A phenylalanine on a β-strand, with hydrophobic and basic residues around it, marked the binding site on the target, a bacterial ferredoxin.

Target sequence: MHIPKIRRHIFLCADQTEPKCSQKKASLESWNFLKKRLDELGLAGEGGVYRTKANCLRICQQGPVAVVYPEGVWYRGCTPEILERIIQEHLIGGVPVEEFVITTNPLSVI

Starting 93-residue minibinder: DNRPPIVFPEQMLLNIIDSESGNLEIDPGGREMLIHYEKKGDYIYFYRGDDPKADEDPNFDFEKQADFEVRVPVKDATPETVSEALNYLISLN

Predicted complex (target, then binder):
């Protein structure tokens, strides 16, 4: 299957040194799911989807929290189930999963 | 490597500046990297390893075992300078 180039970057809050937004175990499960799923779908290569685990993204409610660039869409409740929706609908399909959006702050005006 | 610089969330960069230490795991297109950061004296040190399994080794000494490093003076630490340091590390072979 040929995957079109998808130039998006997802950042997930996980593995916190100070647990503020979610339990460390749950957020690491989400991170490990995200990595595995992107690899299984062939999305992790050049021109695909970049991914970053960060200790904290400073939104400390309803974690795990993620943000997807360039659209700047911030998500709450990023369990593996919701991450699968984010992958299929947003990262591949270009349509944010509105039910779980906290806010949107796009990187570019033009 | 000719990739454009990675844009990081400002809130992530501010957290790095405010933290005593922490880690990033990043894959910018097929090469996983672990970046450990920590404040030592008047600097924030950033260490990059290309083996993400280092995160699994409780005895891993980032200072002695990282492939690359850079430091940013605490007095100069801003989202811009931290972002530049991270992108510099990511660009290295």
């Amino acid at each position: 299957m040929h995957i079109p180039k998808i130039r998006r970057h997802i950042f997930l809050c996980a593995d916190q040194t100070e647990p503020k937004c979610s339990q460390k175990k749950a957020s690491l499960e989400s991170w490990n799911f995200l990595k595995k799923r992107l690899d299984e779908l062939g999305l992790a290569g050049e021109g695909g989807v970049y991914r970053t685990k960060a200790n904290c993204l400073r939104i400390c409610q309803q974690g795990p929290v993620a943000v997807v660039y360039p659209e700047g869409v911030w998500y709450r409740g990023c369990t593996p189930e919701i991450l699968e929706r984010i992958i299929q609908e947003h990262l591949i399909g270009g349509v944010p999963v509105e039910e779980f959006v906290i806010t949107t702050n796009p990187l570019s005006v033009i | 490597d000719n990739r454009p610089p990675i844009v990081f969330p400002e809130q992530m960069l501010l957290n790095i500046i405010d933290s005593e230490s922490g880690n990033l795991e990043i894959d910018p297109g097929g090469r996983e990297m672990l970046i450990h950061y920590e404040k030592k004296g008047d600097y924030i040190y950033f260490y990059r390893g290309d083996d993400p399994k280092a995160d699994e080794d409780p005895n891993f000494d980032f200072e002695k075992q990282a492939d690359f490093e850079v430091r940013v003076p605490v007095k100069d630490a801003t989202p811009e300078t931290v972002s530049e340091a991270l992108n510099y590390l990511i660009s290295l072979n």

All structures and binding outcomes were computed predictions, not measurements. Initially, binder Phe8, Pro9 and Met12 gathered around that phenylalanine, Phe11. The binder's first strand paired with target Arg51 to Lys53, and its first helix met target Arg58. Each variant was compared with the parent sequence, the best design at that point.

## Variant 1: P28A

P28A was predicted to improve affinity and entered the parent sequence. Alanine lay against target Tyr50 as proline had, and binder Ile6 now reached Tyr50 too, although binder Glu32 lost its salt bridge to target Arg51. Removing proline's backbone constraint may have suited the strand.

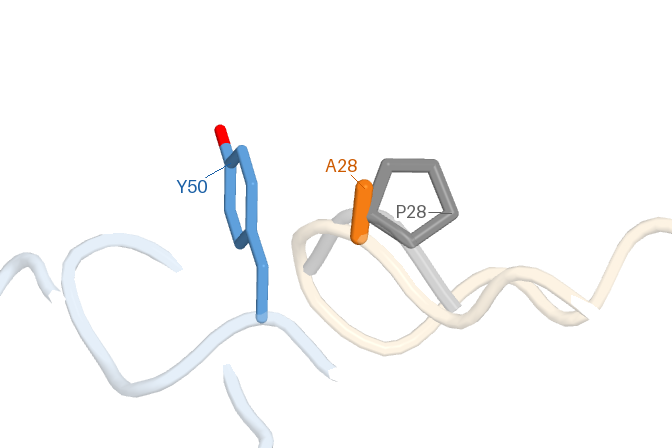
P28A beside target Tyr50, with the old side chain gray, the new one orange and the target blue. In every panel, a dashed line is a polar contact in that particular model; the text counts only contacts that most of the models share.

## Variant 2: I26T+D27Y

With I26T+D27Y in place, the binder was expected to bind worse. Thr26 added hydrogen bonds to target Arg51 and Thr52, and Tyr27 reached target Ala44 and Gly45. Losing the salt bridge from Asp27 to target Arg51 perhaps outweighed these gains, but neither mutation was tested alone.

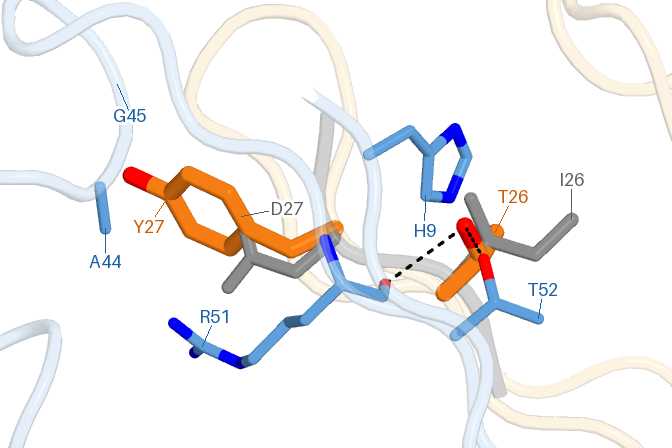
I26T+D27Y with target Ala44, Gly45, Arg51 and Thr52.

## Variant 3: R3P+I6W

Predicted affinity for R3P+I6W was compromised. In the binder's N-terminal loop, Pro3 lost arginine's hydrogen bond to target Tyr50, while Trp6 retained contact with Tyr50 and added target His9. Either the lost bond or the added bulk could have contributed.

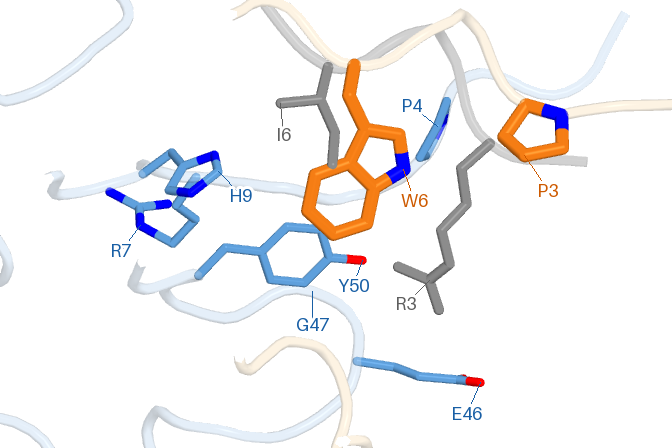
R3P+I6W with target His9, Glu46 and Tyr50.

## Variant 4: P9I

P9I weakened computed affinity. Isoleucine met the same hydrophobic target residues as proline (Phe11, Val67, Tyr69 and Trp74), but binder Val7 lost contact with Tyr69. The proline ring possibly shaped the loop to fit this patch.

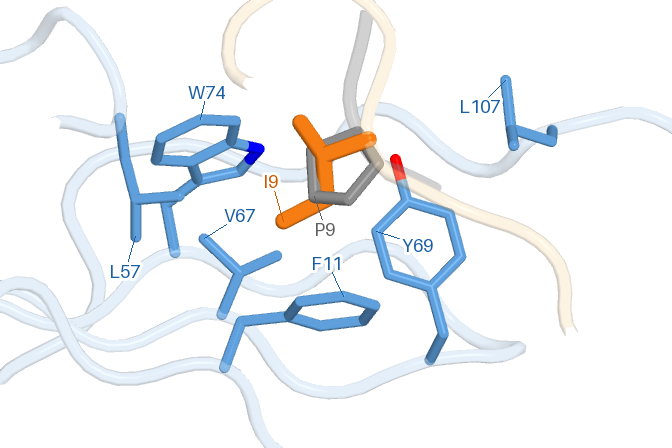
P9I among target Phe11, Val67, Tyr69 and Trp74.

## Variant 5: I6L+V7I

Carrying I6L+V7I, the binder was predicted to bind about equally well, and the parent sequence was retained. Leu6 still rested on target Tyr50, and Ile7 touched target Leu107 as well as Tyr69. The loop apparently tolerated these conservative aliphatic exchanges.

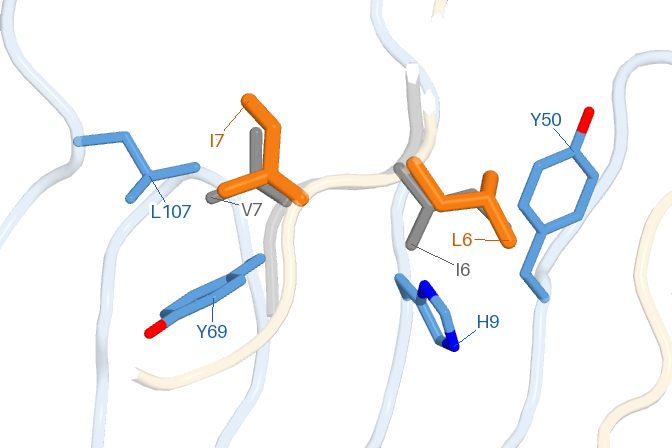
I6L+V7I with target Tyr50, Tyr69 and Leu107.

## Variant 6: L14Q

Modelled affinity for L14Q was essentially unaltered, and the mutation was not kept. Leucine in the first helix had leaned on target Arg58, which glutamine only grazed, suggesting that this packing contributed little.

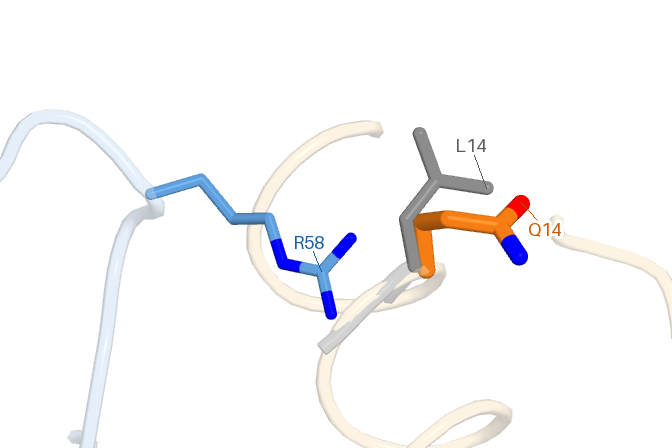
L14Q beside target Arg58.

## Variant 7: F8I+N23I

F8I+N23I lowered predicted affinity. Ile23 preserved the backbone hydrogen bond to target Asn55, whereas Ile8 scarcely reached target Phe11. Lost aromatic packing was a plausible cause, although the mutations were not separated.

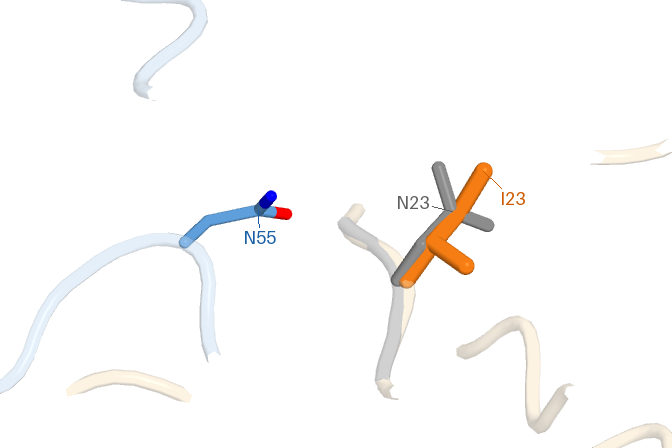
N23I beside target Asn55.

## Variant 8: F8Y+A28P

With F8Y+A28P, the binder was modelled as binding less well. Tyr8 and Pro28 stayed against target Phe11 and Tyr50, respectively. However, binder Glu25 lost its salt bridge to target Lys53, and binder Ile26 left target Thr52. Given variant 1, the restored proline may have sufficed, leaving tyrosine's effect unclear.

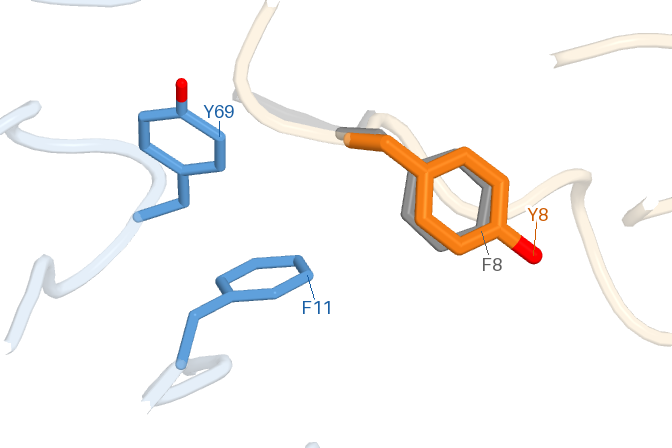
F8Y with target Phe11 and Tyr69.

## Variant 9: R3T+L24I

Computed affinity for R3T+L24I was reduced. Thr3 lacked arginine's hydrogen bond to target Tyr50. In the first strand, β-branched Ile24 gave up leucine's contact with target Ala54 and only skimmed target Thr52 and Lys53. Either loss could have mattered.

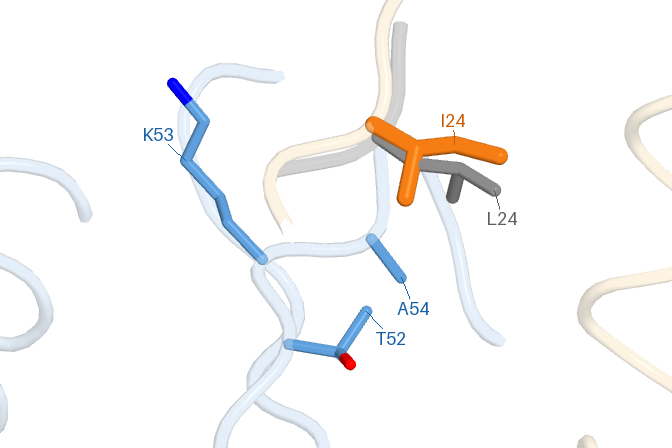
L24I with target Thr52, Lys53 and Ala54.

## Variant 10: E25P+E32M

E25P+E32M was predicted to weaken affinity greatly, and the binder could not be placed reliably. Glu25 had formed salt bridges with target Lys35 and Lys53, and hydrogen bonds with target Trp31 and the Lys53 backbone; Glu32 had merely brushed Lys35. Proline, lacking both charge and an amide hydrogen, might have disrupted strand pairing, but its share was not isolated.

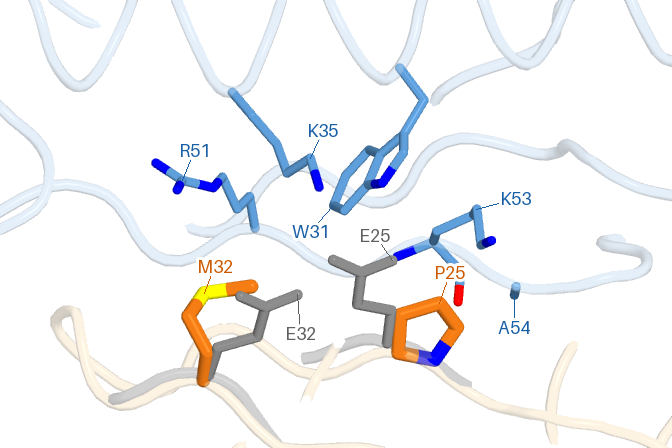
E25P+E32M laid onto the parent's pose, with target Trp31, Lys35, Arg51 and Lys53.

## Variant 11: L24Y

With L24Y in place, weaker binding was predicted. Tyr24 kept target Ala54 and added Asn55, but binder Met12 lost target Ala54 and Leu57, and binder Asn23 lost its hydrogen bond to Asn55. The larger ring seemingly displaced its neighbours.

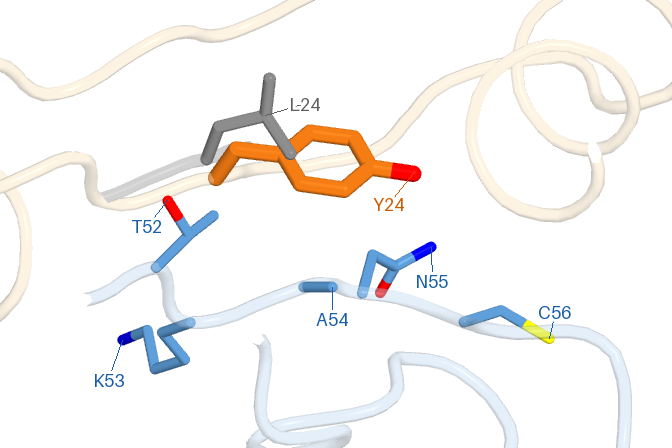
L24Y with target Ala54, Asn55 and Cys56.

## Variant 12: Q11G+K53D

Predicted affinity for Q11G+K53D was improved, and both mutations joined the parent sequence. In the first helix, Gly11 surrendered glutamine's packing against target Arg58 and Trp74. The binder's own Lys53, in a loop, had made no stable contact, whereas Asp53 formed a salt bridge with target Lys35. Charge reversal plausibly suited this basic surface, though neither mutation was tested singly.

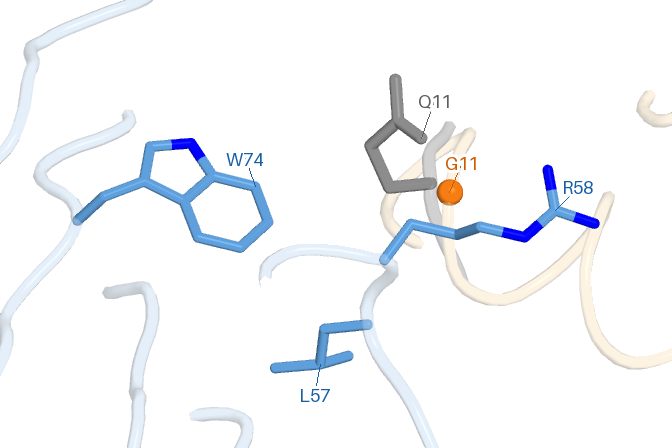
Q11G with target Leu57, Arg58 and Trp74.

## Variant 13: E32M

E32M sharply reduced modelled affinity. In this parent sequence, Glu32 on the second strand again formed a salt bridge with target Arg51; methionine lay against target Lys35 instead. Binder Pro9 also lost target Trp74, and binder Asn23 its bond to target Asn55. The charge probably mattered beyond that single bridge, which variant 1 had lost while improving.

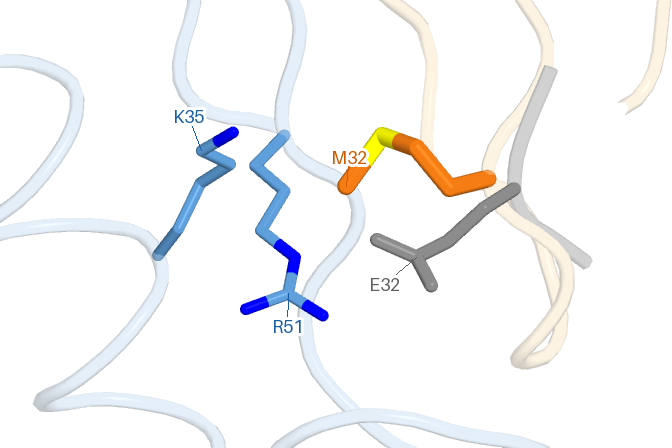
E32M with target Lys35 and Arg51.

## Variant 14: A28P

With A28P alone, the binder was expected to bind worse, consistent with variant 1. Proline still touched target Tyr50, and binder Leu24 gained target Thr52, so the contacts did not explain the decline.

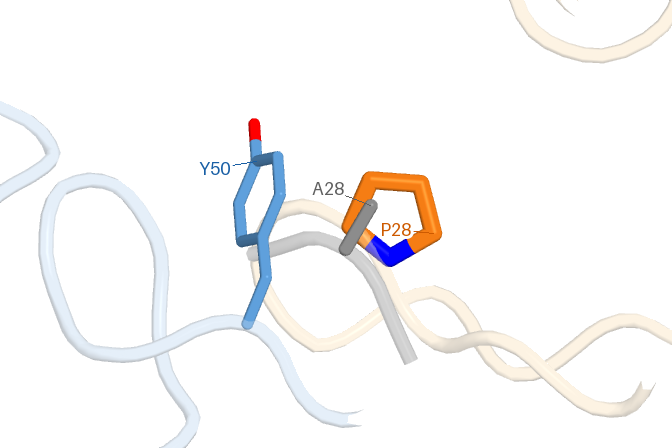
A28P beside target Tyr50.

## Variant 15: D1S+V70T

Computed affinity for D1S+V70T was improved, and this variant became the parent sequence. Neither the binder's N-terminal residue nor position 70, on its fourth strand, contacted the target steadily before or after. Binder Asp55 gained a salt bridge to target Lys53, suggesting an indirect effect.

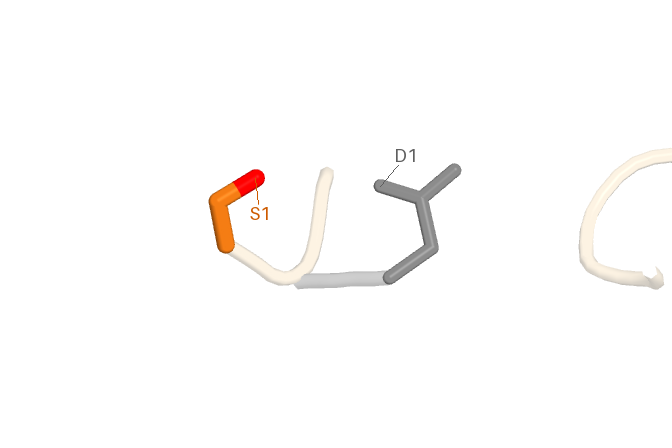
D1S, with the earlier binder laid onto the variant's pose and no target residue near enough to draw.

## Variant 16: R3Y+P9G

R3Y+P9G greatly weakened predicted affinity. Binder position 3 made only marginal contact either way, but Gly9 lost proline's packing against target Phe11, Tyr69 and Trp74, just grazing Tyr69. An uncovered patch and a looser loop were likely causes, although P9G was not isolated.

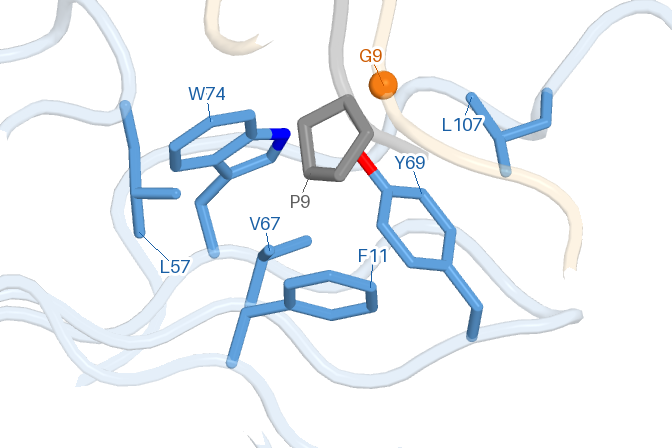
P9G among target Phe11, Val67, Tyr69 and Trp74.

## Variant 17: V7F+D27W

With V7F+D27W in place, the binder was predicted to bind less tightly. Phe7 kept target Leu107 and added Tyr69, while Trp27 gained a hydrogen bond to target Ala44 but lost the salt bridge to target Arg51. Binder Glu32 and Asp53 also lost their salt bridges, and binder Gly30 its bond to Ala44. The added packing apparently could not compensate.

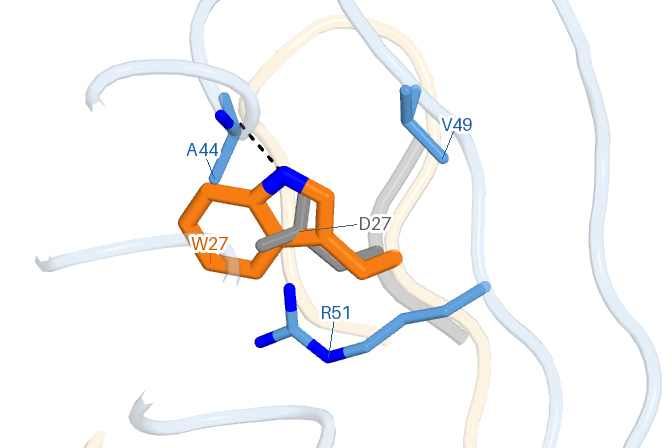
D27W with target Ala44, Val49 and Arg51.

## Final design and target preferences

The best design was variant 15, carrying D1S+Q11G+P28A+K53D+V70T. Its predicted binding far surpassed that of the starting design, and its interface was modelled confidently.

Final sequence: SNRPPIVFPEGMLLNIIDSESGNLEIDAGGREMLIHYEKKGDYIYFYRGDDPDADEDPNFDFEKQADFETRVPVKDATPETVSEALNYLISLN

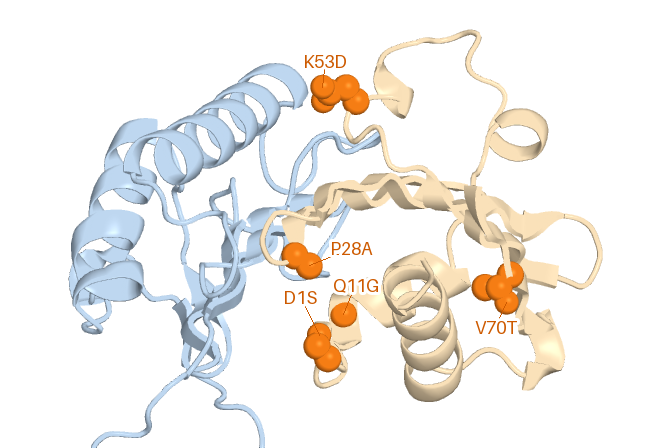
The final complex, with the target pale blue, the binder pale orange and side chains differing from the start as orange spheres.

The predictions favored a binder strand paired with target Arg51 to Lys53, and acidic side chains at binder positions 25, 27, 32, 53 and 55 facing target Lys35, Arg51 and Lys53. Among these, only Glu32 was tested alone. Binder Phe8, Pro9 and Met12 covered the hydrophobic patch around target Phe11, while binder Asn15 and Asp18, never varied, held target Arg58.

Within the binder, the predictions also preferred leucine at 24 and alanine at 28, and tolerated aliphatic exchanges at 6 and 7 and glutamine at 14. They disfavored proline in the pairing strand, replacement of Pro9, tyrosine at 24, and variants that traded interface carboxylates for hydrophobic bulk, even when new contacts appeared.